User: The target is a putative nuclease from Synechococcales: MKEPVRLVSVGDGDTIRVIDKVGKKITIRLACIDAPETSQRRSGDWSTKTLQELISNQKLFIKTQAKDRYGRTVAEVYVNSKNINLQLVRIGAAYAYRKYLNQCDQSAYIYAEDKARQLNLGIWGIYMPNEKPWEHRQLRRK

The starting minibinder is: LAEELNALYIRFVLNGPTEEDLEIFARAKQELRRRAAAGDDDDDGDDLEEIEALLEQFERLLEARARERQ

Co-folded model of the target and the binder:
């Protein structure tokens, strides 16, 4: 059920733009994770760079879950049979987004996050933002 | 240097370190010591605090990997 796509650009740590097999440009929101936003400066910049390094010059495949209210394709992204969404959590570049884990392997995502936190990786250490990305978005609404 | 360390970190997490990766890590530690000893912090492309933190993360990964492979 994985479909090939070609990378056009990386938006931030959980958003990429690709061309699908029929040549259509689509925006992928990486399923089941939430990365620091670019407005969360050091944390967001690092998360974005890390995603770029994982997927640049790679053959990408996606496993689509849904479309969101913004028209983005919600999907897990794969390189060499490895789930990039999950790897971002393992590296400490993104949070397991517990509110939206229902179509992912919940135990794998939670375990990866617990391991990254235990080791103080990325957003659990030197790239820890002042608030979680979902909290940051709520604050900006005010 | 920070870009090289981030790529090394990613490769380590995904695949485990190669011999070349360990050599890069050793050189980065040496370079950090050199810059700290010289008081050199004028490199706009590199943040010494970020480099030190990336090295610390790499060391934590090595330690964790060693415990898992016992």
């Amino acid at each position: 059920m994985k479909e090939p796509v070609r990378l056009v650009s990386v938006g931030d740590g959980d958003t990429i733009r690709v061309i699908d097999k029929v040549g259509k440009k689509i925006t992928i929101r990486l399923a089941c994770i939430d990365a620091p936003e670019t407005s969360q400066r050091r944390s967001g910049d690092w998360s974005t760079k890390t995603l770029q390094e994982l997927i640049s010059n790679q053959k990408l495949f996606i496993k689509t879950q849904a479309k969101d209210r913004y028209g983005r394709t919600v999907a897990e992204v794969y390189v060499n049979s490895k789930n990039i969404n999950l790897q971002l959590v393992r590296i400490g570049a993104a949070y397991a987004y517990r509110k939206y884990l229902n179509q992912c392997d919940q135990s794998a995502y939670i375990y990866a996050e617990d391991k990254a936190r235990q080791l103080n990786l990325g957003i659990w250490g030197i790239y820890m933002p002042n608030e979680k990305p979902w909290e940051h978005r709520q604050l900006r609404r005010k | 240097l920070a870009e090289e360390l981030n790529a090394l970190y990613i490769r380590f997490v995904l695949n485990g370190p190669t011999e070349e990766d360990l050599e890069i890590f050793a050189r980065a530690k040496q370079e950090l010591r050199r810059r700290a000893a010289a008081g050199d912090d004028d490199d706009d492309g590199d943040d010494l605090e970020e480099i030190e933190a990336l090295l610390e993360q790499f060391e934590r990964l090595l330690e964790a990997r060693a415990r898992e492979r016992q």

Model: All structures and outcomes here are computed predictions, and none is confirmed by experiment.

User: What does A7S + L14V + A53G do to the binder?

Model: This mutant is predicted to bind better and becomes the working design. The start has no reliable placement, but now Ser7 on helix 1 offers a hydroxyl that hydrogen-bonds to target Glu53. Binder Val14 rests against target Lys82 with a backbone hydrogen bond, while Gly53 on helix 3 grazes target Ile126. Any of the swaps could be responsible.

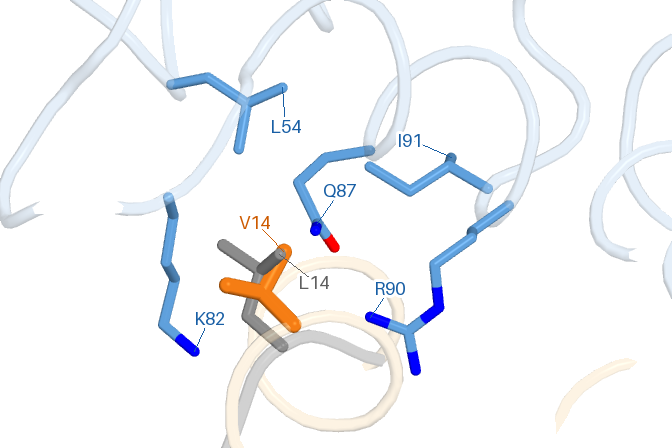
L14V near target Lys82 and Ile91, with the old side chain gray, the new one orange and target residues blue. Here and below, any dashes link polar atoms that lie close in one sampled model; some don't hold up in repeat predictions, and the text doesn't count them.

User: What about Y9F + V13T + G53S + L54F?

Model: Predicted affinity is lower, and the pose becomes uncertain. In the working design, Tyr9 hydrogen-bonds to the backbone of target Ile91, and Val13 lies against target Arg90 and Ile91. Removing the tyrosine hydroxyl and making the valine site polar may weaken this patch.

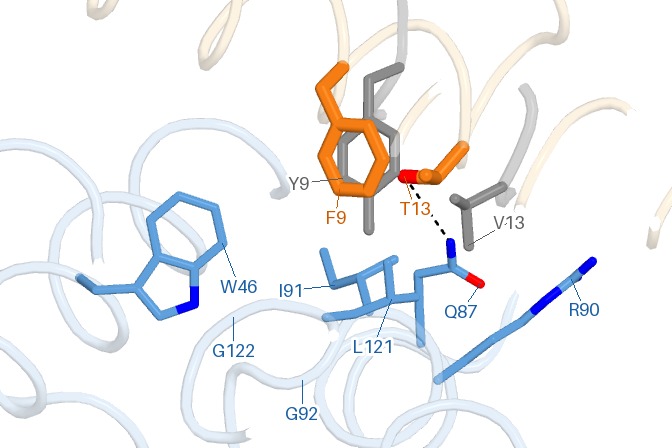
V13T and Y9F with target Trp46, Arg90 and Ile91.

User: And N15Y + G53V + L54Y?

Model: It is predicted to bind worse. Binder Asn15 only brushes target Lys82, as Gly53 and Leu54 do the target's Ile126 loop. The larger replacements may not fit, though no dependable pose shows this.

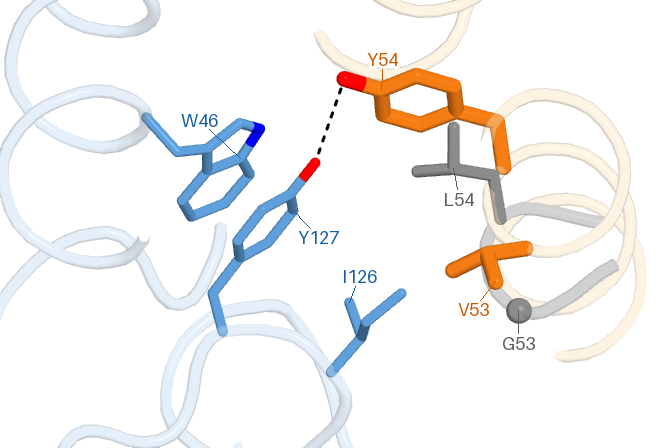
L54Y and G53V with target Ile126 and Tyr127.

User: How does L54Y + R60Y fare?

Model: It is far inferior by the score and cannot be placed reliably. Binder Arg60, on helix 3, normally hydrogen-bonds to the backbone of target Leu119 and Asn120. Tyrosine lacks arginine's multiple donors, a plausible cost, although Tyr54 may contribute too.

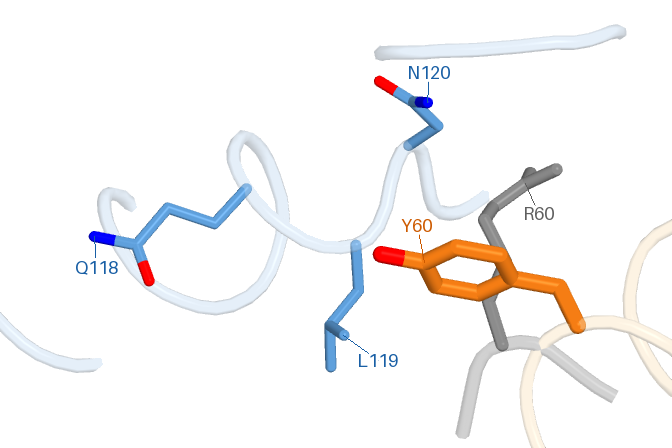
R60Y with target Leu119 and Asn120.

User: What happens with I10L + R60H + A64H?

Model: Predicted affinity is much lower, with no clear pose. Binder Ile10 sits among target Thr50, Glu53, Leu54 and Ile91, where leucine's different branching may fit poorly. Histidine may also be too short to replace Arg60, and it alters the spot where binder Ala64 meets target Leu119.

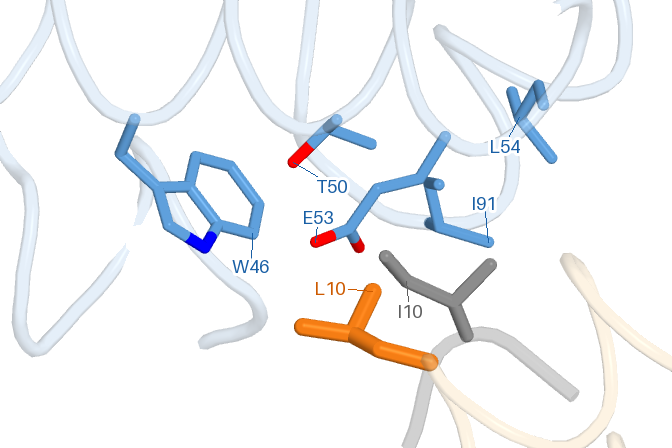
I10L with target Thr50, Glu53, Leu54 and Ile91.

User: And Q57K + A64I?

Model: The pair is predicted to destabilize the complex greatly, leaving its geometry unsettled. Binder Gln57 leans on target Leu121 and hydrogen-bonds to the Gly122 backbone. Its neutral amide may suit that loop better than a charged lysine, though the added bulk at binder position 64 could also matter.

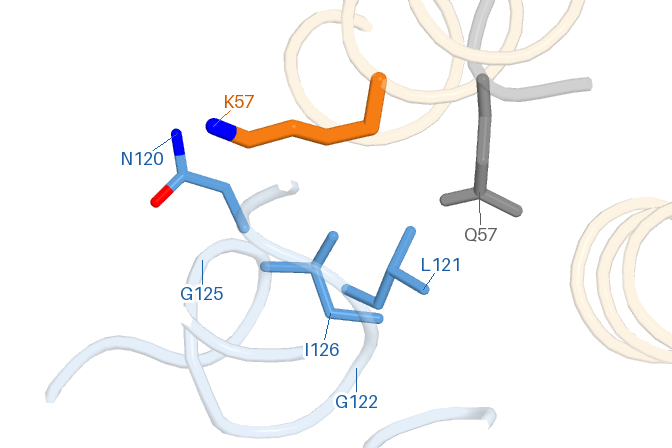
Q57K with target Leu121 and Gly122.

User: What does I10V + R60H + A64Q give?

Model: This mutant is predicted to bind far worse and has no trustworthy placement. Valine would fill less of binder Ile10's hydrophobic site, but Arg60 and Ala64 again change alongside it, so the causes cannot be separated.

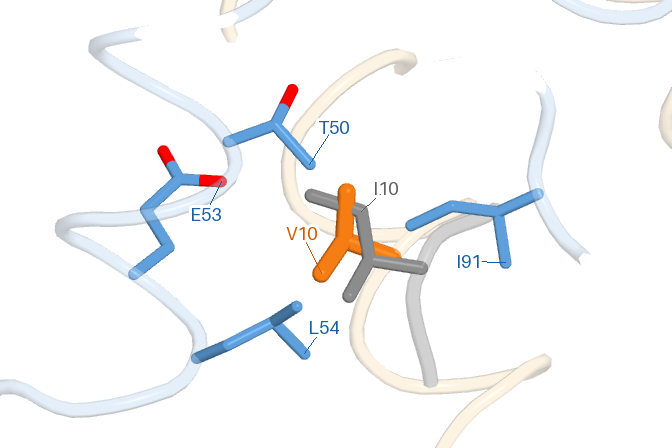
I10V with target Thr50, Glu53, Leu54 and Ile91.

User: How about A2R + N15D + A64D?

Model: Predicted affinity is higher, and all three swaps are kept. Binder Asp15 turns a glancing contact with target Lys82 into a salt bridge. Binder Asp64 pairs with target Lys115 while still touching Leu119, and binder Glu50 settles against target Tyr127. Arg2 makes no lasting contact, so matching the target's lysines with acids is the likeliest explanation.

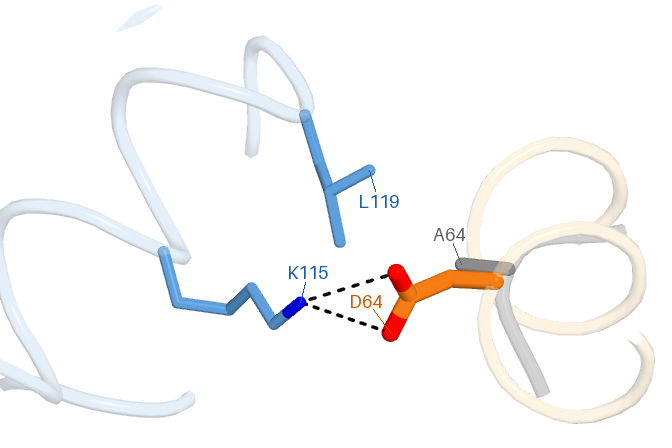
A64D with target Lys115 and Leu119.

User: What is the effect of S7T + Y9L?

Model: It is predicted to be harmful. Binder Thr7 keeps the hydrogen bond to target Glu53 and adds packing, and binder Gln57 regains contact with target Leu121. However, Leu9 only skims target Trp46 and Ile91, losing tyrosine's close fit and its bond to the Ile91 backbone. That loss probably outweighs the gains.

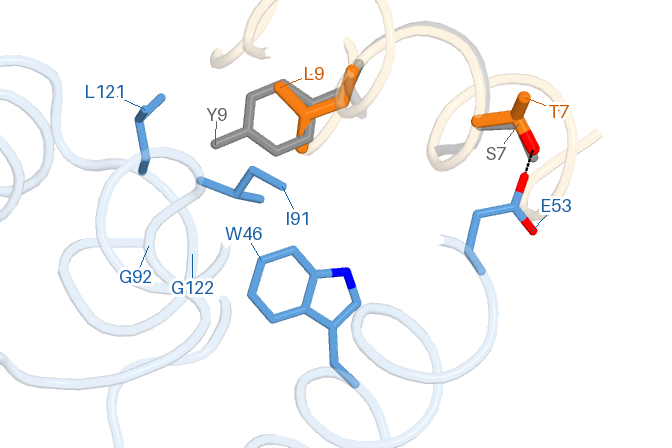
Y9L and S7T with target Trp46, Glu53 and Ile91.

User: And L54W + Q57R?

Model: By the score it is far inferior, and its pose is unresolved. Binder Leu54 now lies against target Ile126, where tryptophan may be too bulky. Arginine may also disrupt the bond from binder Gln57 to the backbone of target Gly122.

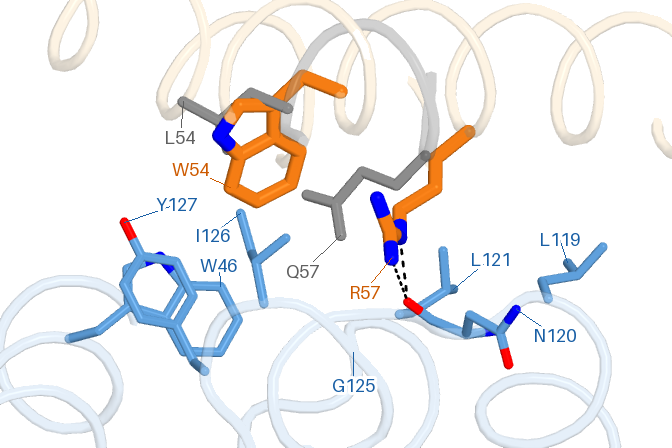
Q57R and L54W with target Leu121, Ile126 and Tyr127.

User: What about S7D + D15E + L61F?

Model: It is predicted to bind much worse, with no reliable pose. Binder Asp7 would put a negative charge beside target Glu53, suggesting repulsion where serine offers a hydrogen bond. The other swaps lengthen the acid paired with target Lys82 and enlarge the side chain against target Leu121, so either could add strain.

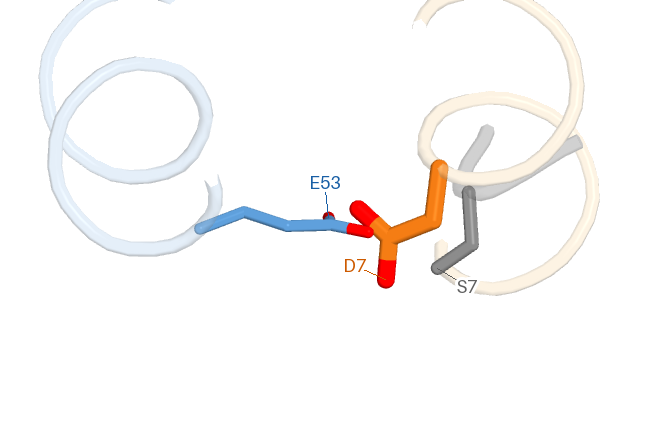
S7D with target Glu53.

User: How does E50R + R60L + E68D do?

Model: Predicted affinity is far lower, and the placement is doubtful. All three sites hold polar contacts in the working design: Glu50 with target Tyr127, Arg60 with the target backbone, and Glu68 with target Lys115. Reversing a charge, removing donors and shortening an acid could each break one.

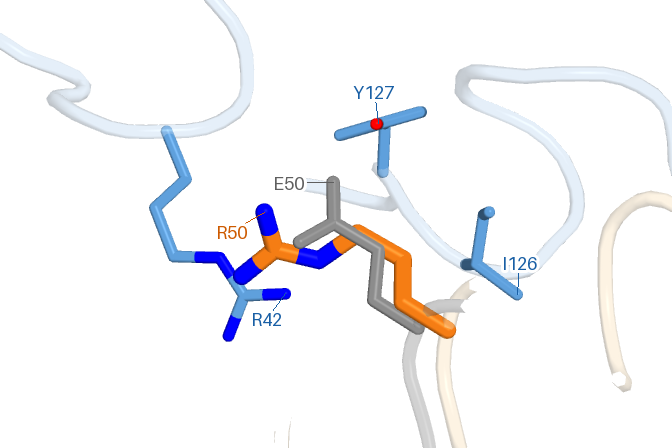
E50R with target Arg42, Ile126 and Tyr127.

User: And E3D + E52Q + L54M + L55V?

Model: This mutant is superior by the score and becomes the working design. Flexible Met54 keeps leucine's contact with target Ile126, and the other swapped residues have no persistent target partner. Binder Ile10 gains packing against target Ile91, while Val14 loses its backbone bond to target Lys82. These contacts do not clearly explain the gain.

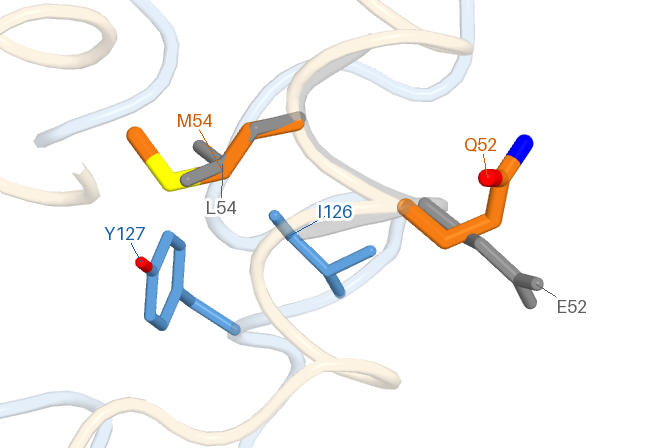
L54M and E52Q with target Ile126 and Tyr127.

User: What does Q30A + F58S do?

Model: The pair is predicted to be helpful and is carried forward. Neither position, on binder helices 2 and 3 respectively, steadily touches the target before or after. Elsewhere, binder Val14 meets target Ile91, and binder Arg65 approaches the like-charged target Arg90. Any benefit seems indirect.

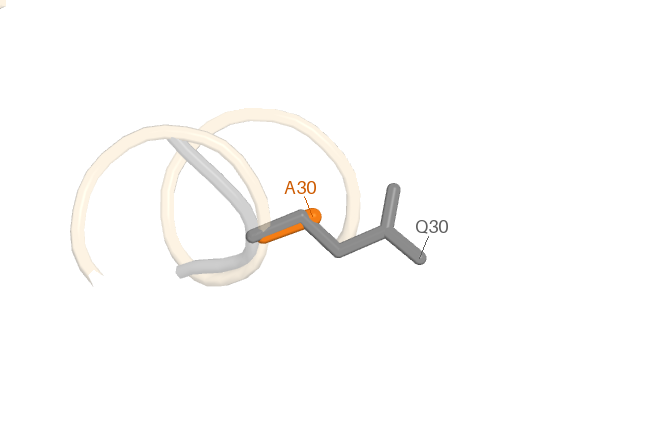
Q30A, with no target residue close enough to draw.

User: What about E50P + Q57W?

Model: It is predicted to destabilize the complex severely. Binder Trp57 spreads across target Trp46, Leu121, Gly122 and Ile126 but gives up the bond to the Gly122 backbone. Binder Pro50 loses glutamate's salt bridge to target Arg42 and hydrogen bond to Tyr127, and may distort helix 3. The extra packing apparently cannot compensate.

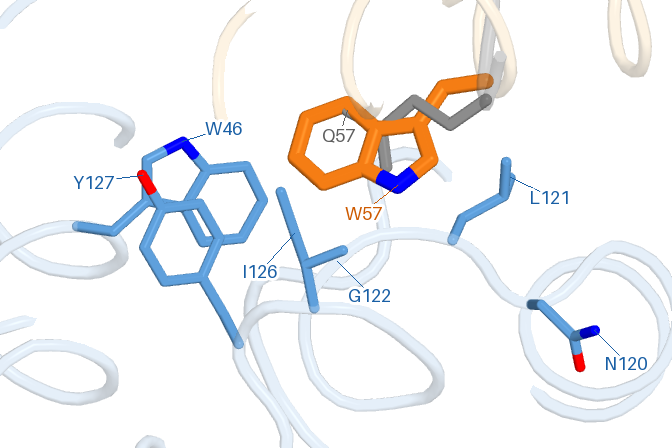
Q57W with target Trp46, Leu121, Gly122 and Ile126.

User: And D43Y + D46A?

Model: It is predicted to bind better, so both swaps stay. These binder loop positions have no regular target contact in either form, but binder Asp3 gains a salt bridge to target Lys49. Thinning the loop's crowded negative charge might help, though the contacts do not establish that.

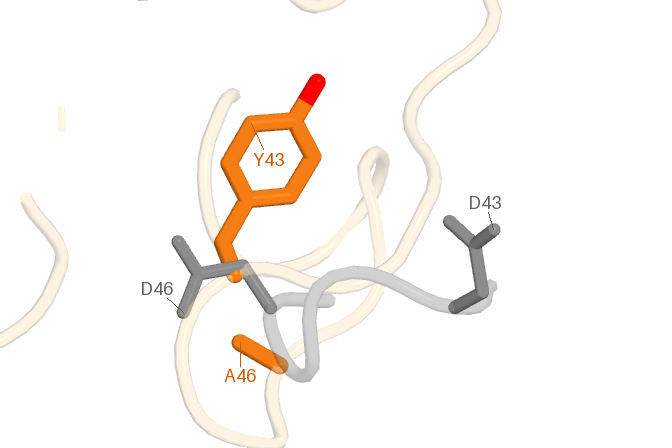
D43Y and D46A, with no target residue close enough to draw.

User: Which design is best overall?

Model: The working design that includes D43Y + D46A, which is predicted to bind far better than the start and has a confidently modelled interface: LRDELNSLYIRFVVDGPTEEDLEIFARAKAELRRRAAAGDDDYDGADLEEIQGMVEQSERLLEDRARERQ

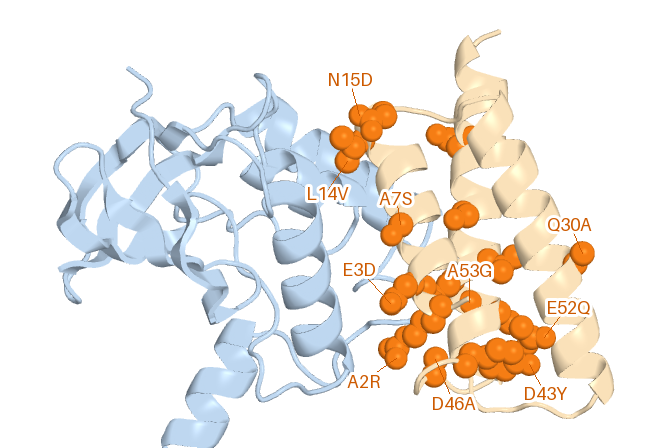
The final complex, with the target pale blue, the binder pale orange and side chains that differ from the start as orange spheres.

User: What does this target want from a binder?

Model: The predictions favor an interface carried by binder helices 1 and 3, although no swap is tested alone. On helix 1, they favor aromatic Tyr9 with its hydroxyl, and branched hydrophobic Ile10, Val13 and Val14, all around target Ile91. Beside them, the binder's neutral polar Asn6 and Ser7 bond to target Trp46 and Glu53. On helix 3, Gln57 and Arg60 supply hydrogen bonds to the target backbone at Gly122, Leu119 and Asn120.

They also favor binder acids facing the target's positive charges: Asp3 for Lys49, Glu50 for Arg42, and Asp64 and Glu68 for Lys115. Binder Asp15 reaches target Lys82 in earlier models, though not in the final one.

The changes to avoid, judging from the mutants predicted to bind worse, are an acid facing target Glu53, aromatics at binder position 54, and replacement of binder Tyr9, Ile10, Glu50, Gln57 or Arg60.